# Fitting a nanobody to a DUF1016 domain

A surface that mixes oily and polar groups poses two problems at once: a binder must cover the hydrophobic side chains without leaving the polar ones buried and unpaired. Such is this largely helical site on a DUF1016 N-terminal domain-containing protein from Bacteroidota, where tyrosines and leucines lie among glutamates and glutamines. Every complex described here is a computer model, and every binding outcome is a prediction, not a measurement.

Target sequence, possibly one domain of the protein: MTNFAQLIKAVAFTHQQLQSKAAGAVNQALTIRNYLIGYYIVEFEQNGKGRAAYGKNLLEKMAVKLAIRGLTAPELSRCRQFYLVYPQILGTLSQEFHLLPANIFGTLSQESKKAAPAKRVTVTAAKIVSNLSFSHIAELIKIEDPLKRSFYEVEAIKGIWGVRELKRQINSLYFERSSLSSKPQKLSAAIRKR

Starting nanobody: QVQLQESGGGLVQPGGSLRLSCSASGSGFSRFLLGWYRQALGKQRELVANIHRLAPPYYIDSVKGRFTISRDNAKNMVYLQMNSLKPEDTAVYFCNAIRLIFGSGISIASYWGQGTQVTVSS

The predicted pose of the binder on its target:
């Protein structure tokens, strides 16, 4: 490196790449956090004592007690819905340590010496957590039709859409205008090939 | 500490039915999230269905209306009733159990069975 301009380019490029990687890691961790929060809420609701004690006010009481900036009752509701819409992600998290901060995080201790050969449970579940922010997921969970939702998952990942672009495509009825929306078996096959 | 064993696989013609069973050893069965996964030859393992203690079951779209997951907490059993079977359903089917464990922190325990082969011949 004999040129000051080359030195500056090397430093700037290295900073940008590693800063981008750090931002992506934070985004993924917060998405995993919100997914696990959803799982915990659903597990608590499965407990009859929890339903009897808190009823429809559970999320409000949680938000007050937790007092974590941004974890309001509406945000907790989105976390709950995230788990309910994507229950398949849980299996992926239990098998991929780097997506599950094992030791929050040092307390995740599933060891299956006998039966855990699979590296991934589903490709789609790993892609959702790895490629979409929680803001994307908040838009996708509003879609009730699973085929329509899967269409936008694939398109957003493939096209590297930001959240604004995802919203715009949903609002412009892109799925409804596609030839695949009227052919659900072909749509399912096309999603699986990708 | 939990051991899962599947049974009920076999060879069946398209349109036929099979019922898979999974027995679980160990305590706390009623607290498990129970599921069935499948892995076709050369494919990744995929979720088919799962069931919480009280919530309605979840199914992937390709099996909705054809498959039914159920649990019997008294017998420590989970079942998958598979109707209207298609060649695409051919796979090894695995029972899965997931539990949230509290101690000084939180652990997510996941247990798998050995699998049972389902073959739908055309």
């Amino acid at each position: 490196m004999t040129n000051f301009a080359q030195l500056i380019k090397a430093v700037a490029f290295t900073h940008q790449q590693l800063q981008s990687k750090a931002a992506g890691a934070v985004n993924q961790a917060l998405t995993i956090r919100n997914y696990l929060i959803g799982y915990y809420i659903v597990e608590f609701e499965q407990n009859g004592k929890g339903r009897a004690a808190y009823g429809k006010n559970l999320l409000e009481k949680m938000a007050v007690k937790l007092a974590i900036r941004g974890l309001t009752a509406p945000e907790l509701s989105r976390c709950r819905q995230f788990y309910l819409v994507y229950p398949q992600i849980l299996g992926t998290l239990s098998q991929e340590f780097h997506l599950l901060p094992a030791n929050i995080f040092g307390t995740l201790s599933q060891e299956s010496k006998k039966a855990a050969p699979a590296k991934r449970v589903t490709v789609t579940a790993a892609k959702i957590v790895s490629n979409l922010s929680f803001s994307h997921i908040a838009e996708l969970i509003k879609i009730e039709d699973p085929l329509k939702r899967s269409f936008y998952e694939v398109e957003a990942i493939k096209g590297i859409w930001g959240v604004r672009e995802l919203k715009r495509q949903i609002n412009s009825l892109y799925f409804e205008r596609s030839s695949l929306s009227s052919k659900p078996q072909k749509l399912s096959a096309a999603i699986r090939k990708r | 500490q939990v051991q899962l064993q599947e049974s009920g696989g076999g060879l069946v013609q398209p349109g036929g039915s099979l019922r898979l069973s999974c027995s679980a050893s160990g305590s706390g069965f009623s607290r498990f999230l129970l599921g069935w996964y499948r892995q076709a030859l050369g494919k990744q393992r995929e979720l088919v269905a799962n069931i919480h203690r009280l919530a309605p079951p979840y199914y992937i779209d390709s099996v909705k209306g054809r498959f039914t997951i159920s649990r019997d907490n008294a017998k420590n059993m989970v079942y998958l009733q598979m109707n209207s079977l298609k060649p695409e359903d051919t796979a090894v089917y695995f029972c899965n159990a997931i539990r949230l464990i509290f101690g000084s922190g939180i652990s997510i325990a996941s247990y798998w069975g050995q699998g049972t082969q389902v073959t739908v011949s055309s």

Numbering runs sequentially along each chain, with no antibody scheme. Replacements are always in the binder, mostly in its binding loops (CDRs), and each round builds on and is compared with the best design so far.

## Round 1

Leu100Pro/Ser107Gln/Ile108Phe changes CDR3. Leu100 rests against target Tyr39 and Tyr40, Ile108 against target Tyr39 and Leu108, and Ser107 has no stable partner. The combination is predicted to impair binding severely. No reliable pose emerges, so contacts cannot explain why, though proline may constrain the loop unfavorably.

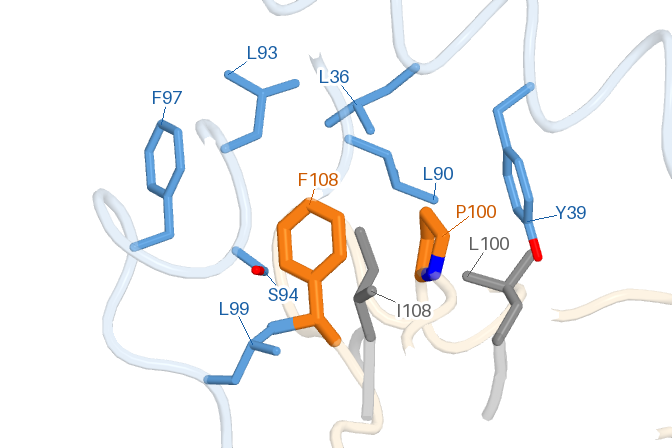
Ile108Phe and Leu100Pro near target Tyr39, Leu90 and Leu93, with old side chains gray, new ones orange and target residues blue, as in all close-ups. These views use one predicted model apiece and draw its polar contacts as dashes; the text counts only contacts that most of the models share.

## Round 2

In Leu33Pro/Tyr58Arg, CDR1's Leu33 only grazes target Tyr83 and Leu90, while CDR2's Tyr58 lies against target Pro87. This variant is far less likely to bind, by the model, which cannot place it with confidence. Either losing the ring or removing a backbone NH with proline could be responsible.

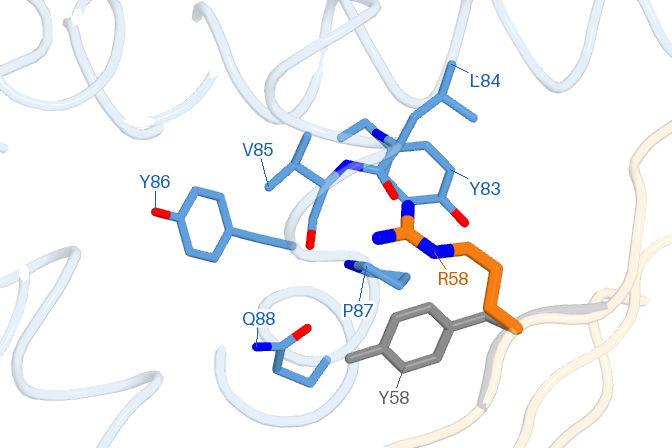
Tyr58Arg, overlaid on the starting pose, near target Tyr83, Pro87 and Gln88.

## Round 3

Leu54Phe/Tyr58Glu/Ile108Leu alters the residues covering target Pro87 (Tyr58) and target Tyr39 and Leu108 (Ile108), along with CDR2's Leu54, which touches target Gln46 and hydrogen-bonds to it through the backbone. The calculation strongly disfavors the set and yields no dependable complex. A carboxylate is plausibly a poor substitute for a ring against proline.

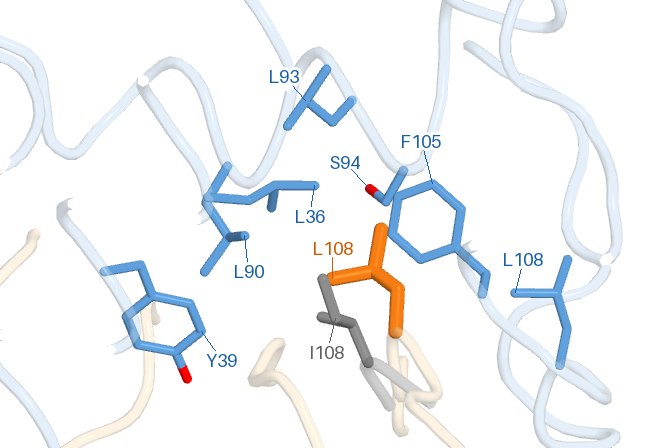
Ile108Leu near target Tyr39, Leu90 and Leu108.

## Round 4

Gly105Ala/Ile108Lys pairs a CDR3 glycine that has no lasting contact with the isoleucine on target Tyr39 and Leu108. The result is predicted to be very damaging, and the pose is uncertain. Lysine may bring charge into a hydrophobic patch, or the loop may need glycine's flexibility.

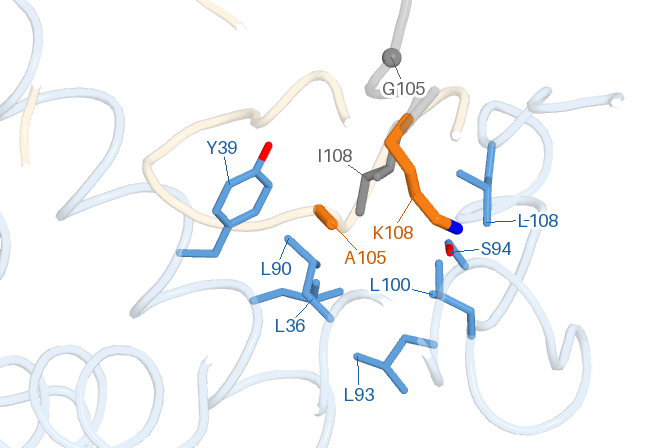
Ile108Lys and Gly105Ala, overlaid on the starting pose, near target Tyr39, Leu90 and Leu93.

## Round 5

Ala55Gln/Tyr58Asp/Ile108Trp revisits the contacts with target Pro87, Tyr39 and Leu108, and includes CDR2's Ala55, whose backbone bonds to target Gln46. Binding is predicted to be greatly impaired. With no trustworthy pose, the acid at 58, the bulk at 108 and the glutamine all remain suspects.

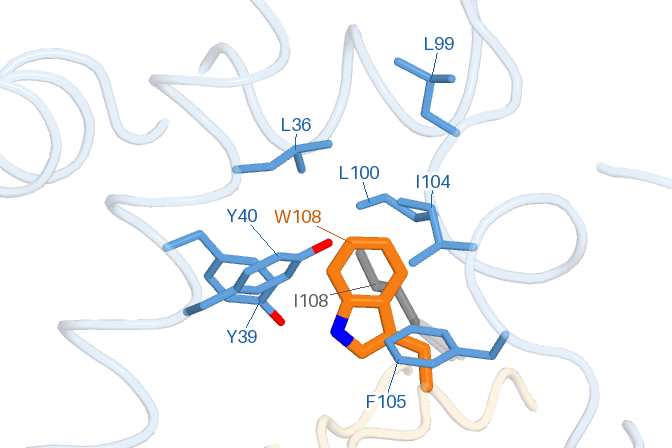
Ile108Trp near target Leu36, Tyr39 and Phe105.

## Round 6

Tyr58Met/Arg99Leu/Leu100Ile replaces the ring on target Pro87, a CDR3 arginine brushing target Tyr39, and the leucine on target Tyr39 and Tyr40. By the model, binding becomes much less likely. The complex is too uncertain to suggest a cause, and the starting design stays in place.

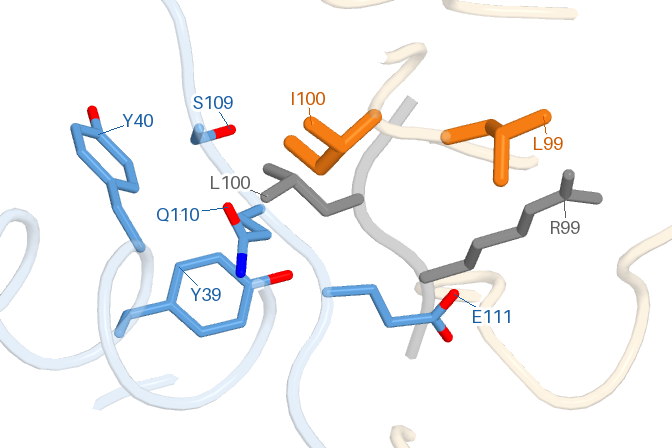
Leu100Ile and Arg99Leu near target Tyr39, Tyr40 and Gln110.

## Round 7

Ile108Phe/Ser110Asn changes the isoleucine on target Tyr39 and Leu108, and a CDR3 serine that just reaches target Ser94 and Gln110. The pair is predicted to improve binding and is carried forward.

The pose shifts. Phe108 settles against target Leu93, Ser94 and Leu100, and Asn110 hydrogen-bonds to target Ser94. Both pair their backbones with the target loop around Gln110. Binder Arg31 gains a salt bridge to target Glu43, while binder His52 loses its bond to that glutamate. A ring among leucines and an amide beside a hydroxyl are likely good matches, but their contributions cannot be separated. Phe108 also appeared in round 1, so its company evidently matters.

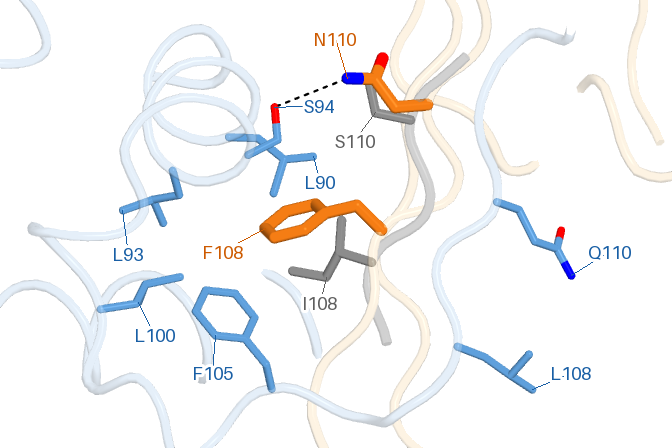
Ile108Phe and Ser110Asn near target Leu93, Ser94, Leu100 and Gln110.

## Round 8

Next comes Leu54Gly/Ala55Val/Leu100Ile. Leu54 leans on target Gln46 and Ala55 on target Leu84. Leu100 covers target Tyr39, Tyr40 and Leu90, with a backbone hydrogen bond to Tyr39. The calculation favors this variant, which becomes the best design so far.

Val55 spreads across target Tyr83, Leu84 and Pro87, Gly54 makes only faint contact, and Ile100 keeps leucine's partners. Binder Phe108 now also reaches target Leu90. Fuller hydrophobic coverage by valine is a plausible reason, though it is not tested alone. Ile100's presence here suggests that round 6 suffered from its other replacements or its different background.

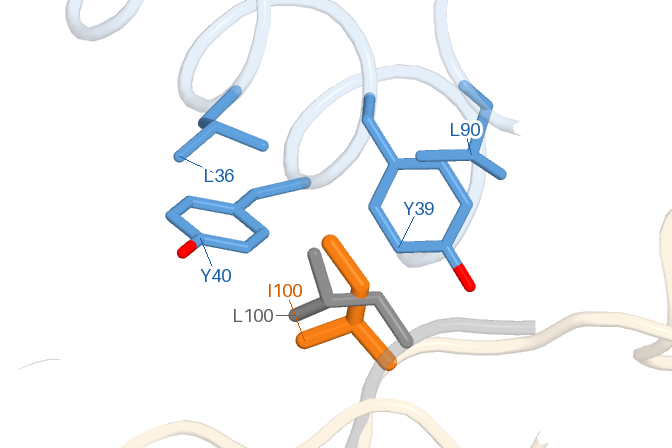
Leu100Ile near target Tyr39, Tyr40 and Leu90.

## Round 9

Leu33Gln/Ile101Pro/Ala109Leu involves the leucine on target Leu90 and two CDR3 residues without steady partners. It is predicted to be tolerated, with no clear gain, and is not kept. Gln33 still touches target Leu90 and adds hydrogen bonds to target Tyr83 and the Pro87 backbone. Pro101 skims target Tyr40, and Leu109 finds no partner. Losses elsewhere, including binder Ile100's contact with target Leu90, may offset the new bonds.

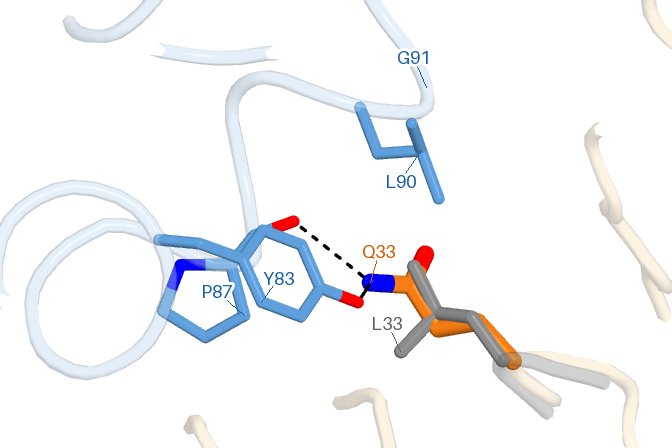
Leu33Gln near target Tyr83, Pro87 and Leu90.

## Round 10

In Tyr58Met/Tyr111Trp, Tyr58 now sits against target Gln88, and CDR3's Tyr111 against target Gln110. The pair is predicted to be very harmful. Trp111 retains its partner, but Met58 contacts target Pro87 instead, and binder Val55 loses target Tyr83 and Pro87. Methionine may unsettle CDR2's packing, although the larger tryptophan could share the blame.

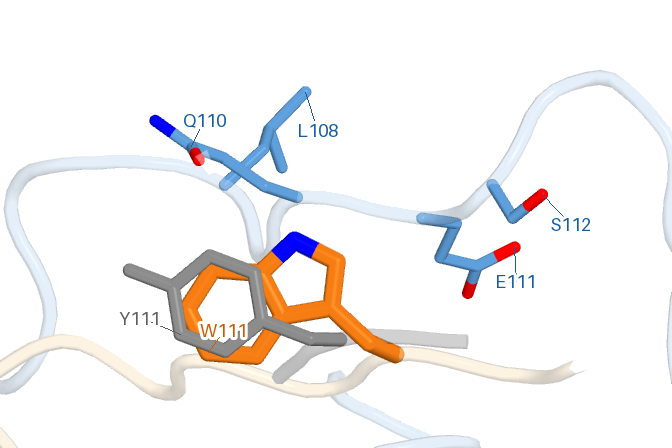
Tyr111Trp near target Leu108, Gln110 and Glu111.

## Round 11

Arg31Thr/Ile106Leu/Ala109Trp spans CDR1 and CDR3. Arg31 forms the salt bridge to target Glu43 and bonds to the backbone of target Asn47. Ile106 touches target Phe105 and pairs backbones with target Gly106, while Ala109 is free. The calculation disfavors this set by a wide margin.

In a shifted pose, Thr31 has no stable contact, Leu106 moves to target Leu36 and Tyr40, and Trp109 meets target Glu111. The new packing apparently cannot make up for the lost charge pair and backbone pairing.

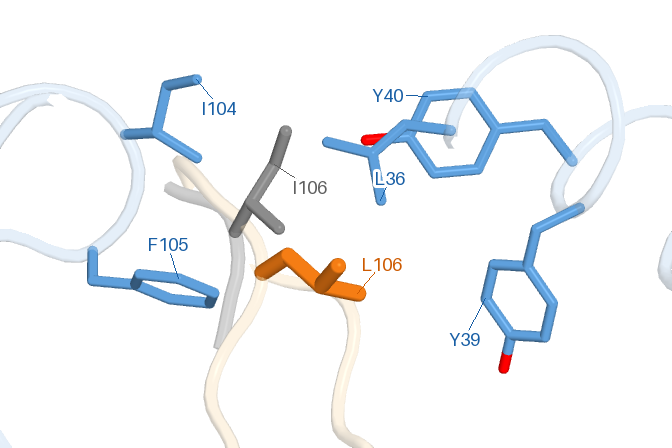
Ile106Leu near target Leu36, Tyr40 and Phe105.

## Round 12

Leu33Gln/His52Ala changes the leucine on target Leu90 and a CDR2 histidine that packs against target Tyr39 and Tyr83, hydrogen-bonding to the latter. The pair is predicted to be harmless but no advance, and is set aside. Gln33 keeps target Leu90 and bonds to the backbone of target Pro87, while Ala52 scarcely reaches target Tyr83. The histidine may matter less than its contacts suggest, or glutamine may compensate.

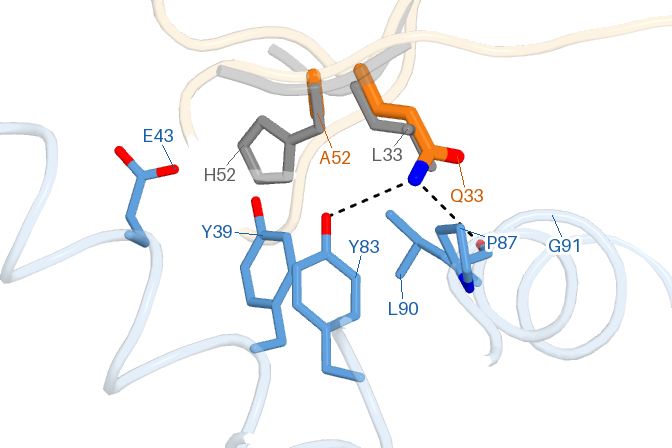
Leu33Gln and His52Ala near target Tyr39, Tyr83, Pro87 and Leu90.

## Round 13

Pro56Lys/Ile100Pro replaces a CDR2 proline lightly touching target Leu84 and Pro87, and the isoleucine on target Tyr39, Tyr40 and Leu90. This design is less likely to bind, by the model. The pose moves, and Lys56 finds no partner. Pro100 touches target Leu36, Tyr39 and Leu90, but the backbone bond to Tyr39 is gone. Proline cannot donate such a bond, which may contribute here, though both rounds with Pro100 include other replacements.

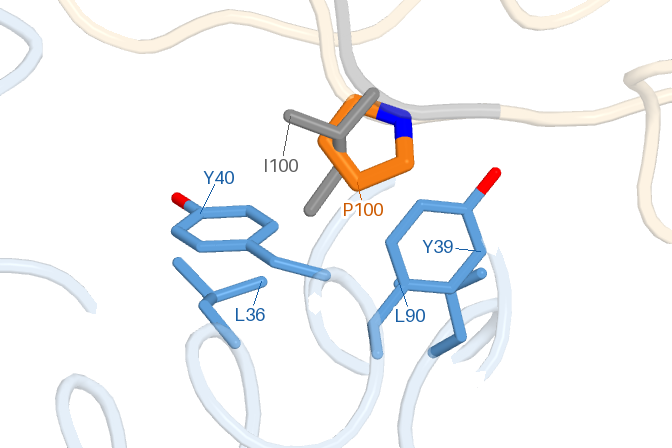
Ile100Pro near target Leu36, Tyr39, Tyr40 and Leu90.

## Round 14

In Leu33Phe/Gly54Asp/Tyr58Phe, Leu33 contacts target Leu90, Gly54 grazes target Gln46 and Leu84, and Tyr58 rests on target Gln88. The set is predicted to impair binding. Phe33 adds target Pro87, Asp54 meets target Gln46, and Phe58 stays on target Gln88. However, binder Val55 loses target Tyr83, and binder Ile98 loses target Leu90. Extra bulk at 33 or 54 may displace neighbors.

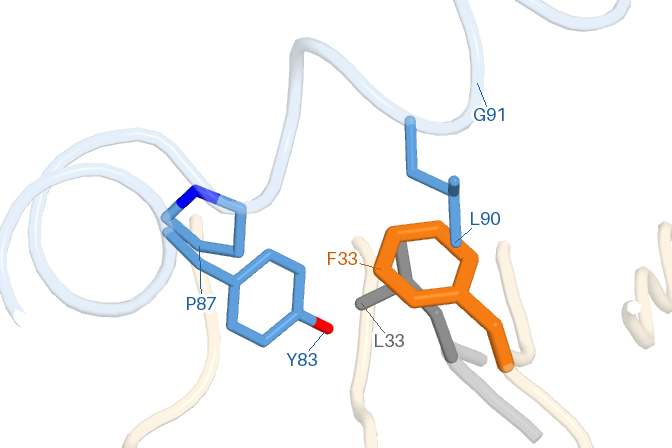
Leu33Phe near target Tyr83, Pro87 and Leu90.

## Round 15

Arg31Gln/Arg53Gln/Tyr111Asn replaces the arginine paired with target Glu43 and the tyrosine on target Gln110. It also replaces CDR2's Arg53, which touches target Gln46 and lies near the like charge of target Arg51. The combination is predicted to be highly damaging. Gln31 touches target Glu43 and Asn47 without a salt bridge, Gln53 hardly reaches the target, and Asn111 loses its contact. Any relief of repulsion seems outweighed by these losses.

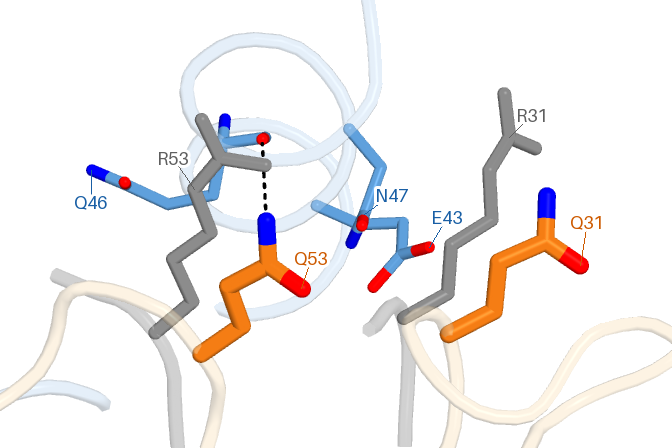
Arg31Gln and Arg53Gln near target Glu43, Gln46 and Asn47.

## What this target wants

The overall best is the round 8 design, carrying Leu54Gly/Ala55Val/Leu100Ile/Ile108Phe/Ser110Asn. It has a confidently modeled interface and is predicted to bind far better than the start.

Final nanobody: QVQLQESGGGLVQPGGSLRLSCSASGSGFSRFLLGWYRQALGKQRELVANIHRGVPPYYIDSVKGRFTISRDNAKNMVYLQMNSLKPEDTAVYFCNAIRIIFGSGISFANYWGQGTQVTVSS

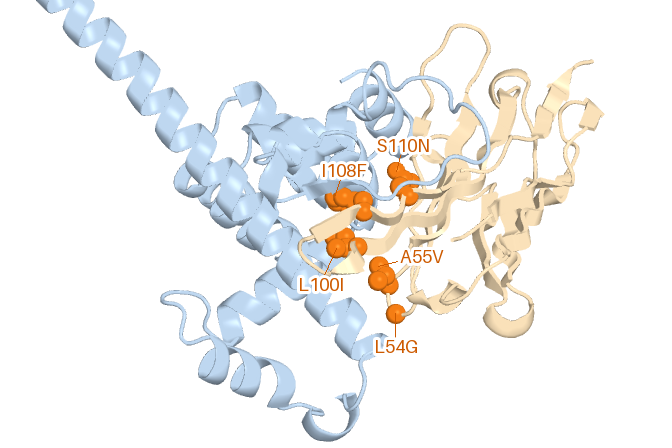
The whole final complex, with the target pale blue, the binder pale orange and side chains that differ from the start as orange spheres.

The predictions favor hydrophobic coverage flanked by matched polar contacts. In the binder, that means an aliphatic residue at 100 over target Tyr39, Tyr40 and Leu90, phenylalanine at 108 against target Leu90, Leu93 and Phe105, and valine at 55 on target Tyr83, Leu84 and Pro87, beside glycine at 54. Around these, they favor binder Arg31 opposite target Glu43, binder Asn110 beside target Ser94, and CDR3 backbone pairing with the target from Gly106 to Gln110.

Binder Tyr58 and Tyr111 are worth keeping against target Gln88 and Gln110, since every variant replacing either is disfavored. There is latitude for glutamine at 33 and, alongside it, alanine at 52. The predictions argue against proline at 100, lysine at 108 and loss of the positive charge at 31. Because replacements always come in groups, each of these preferences remains an inference.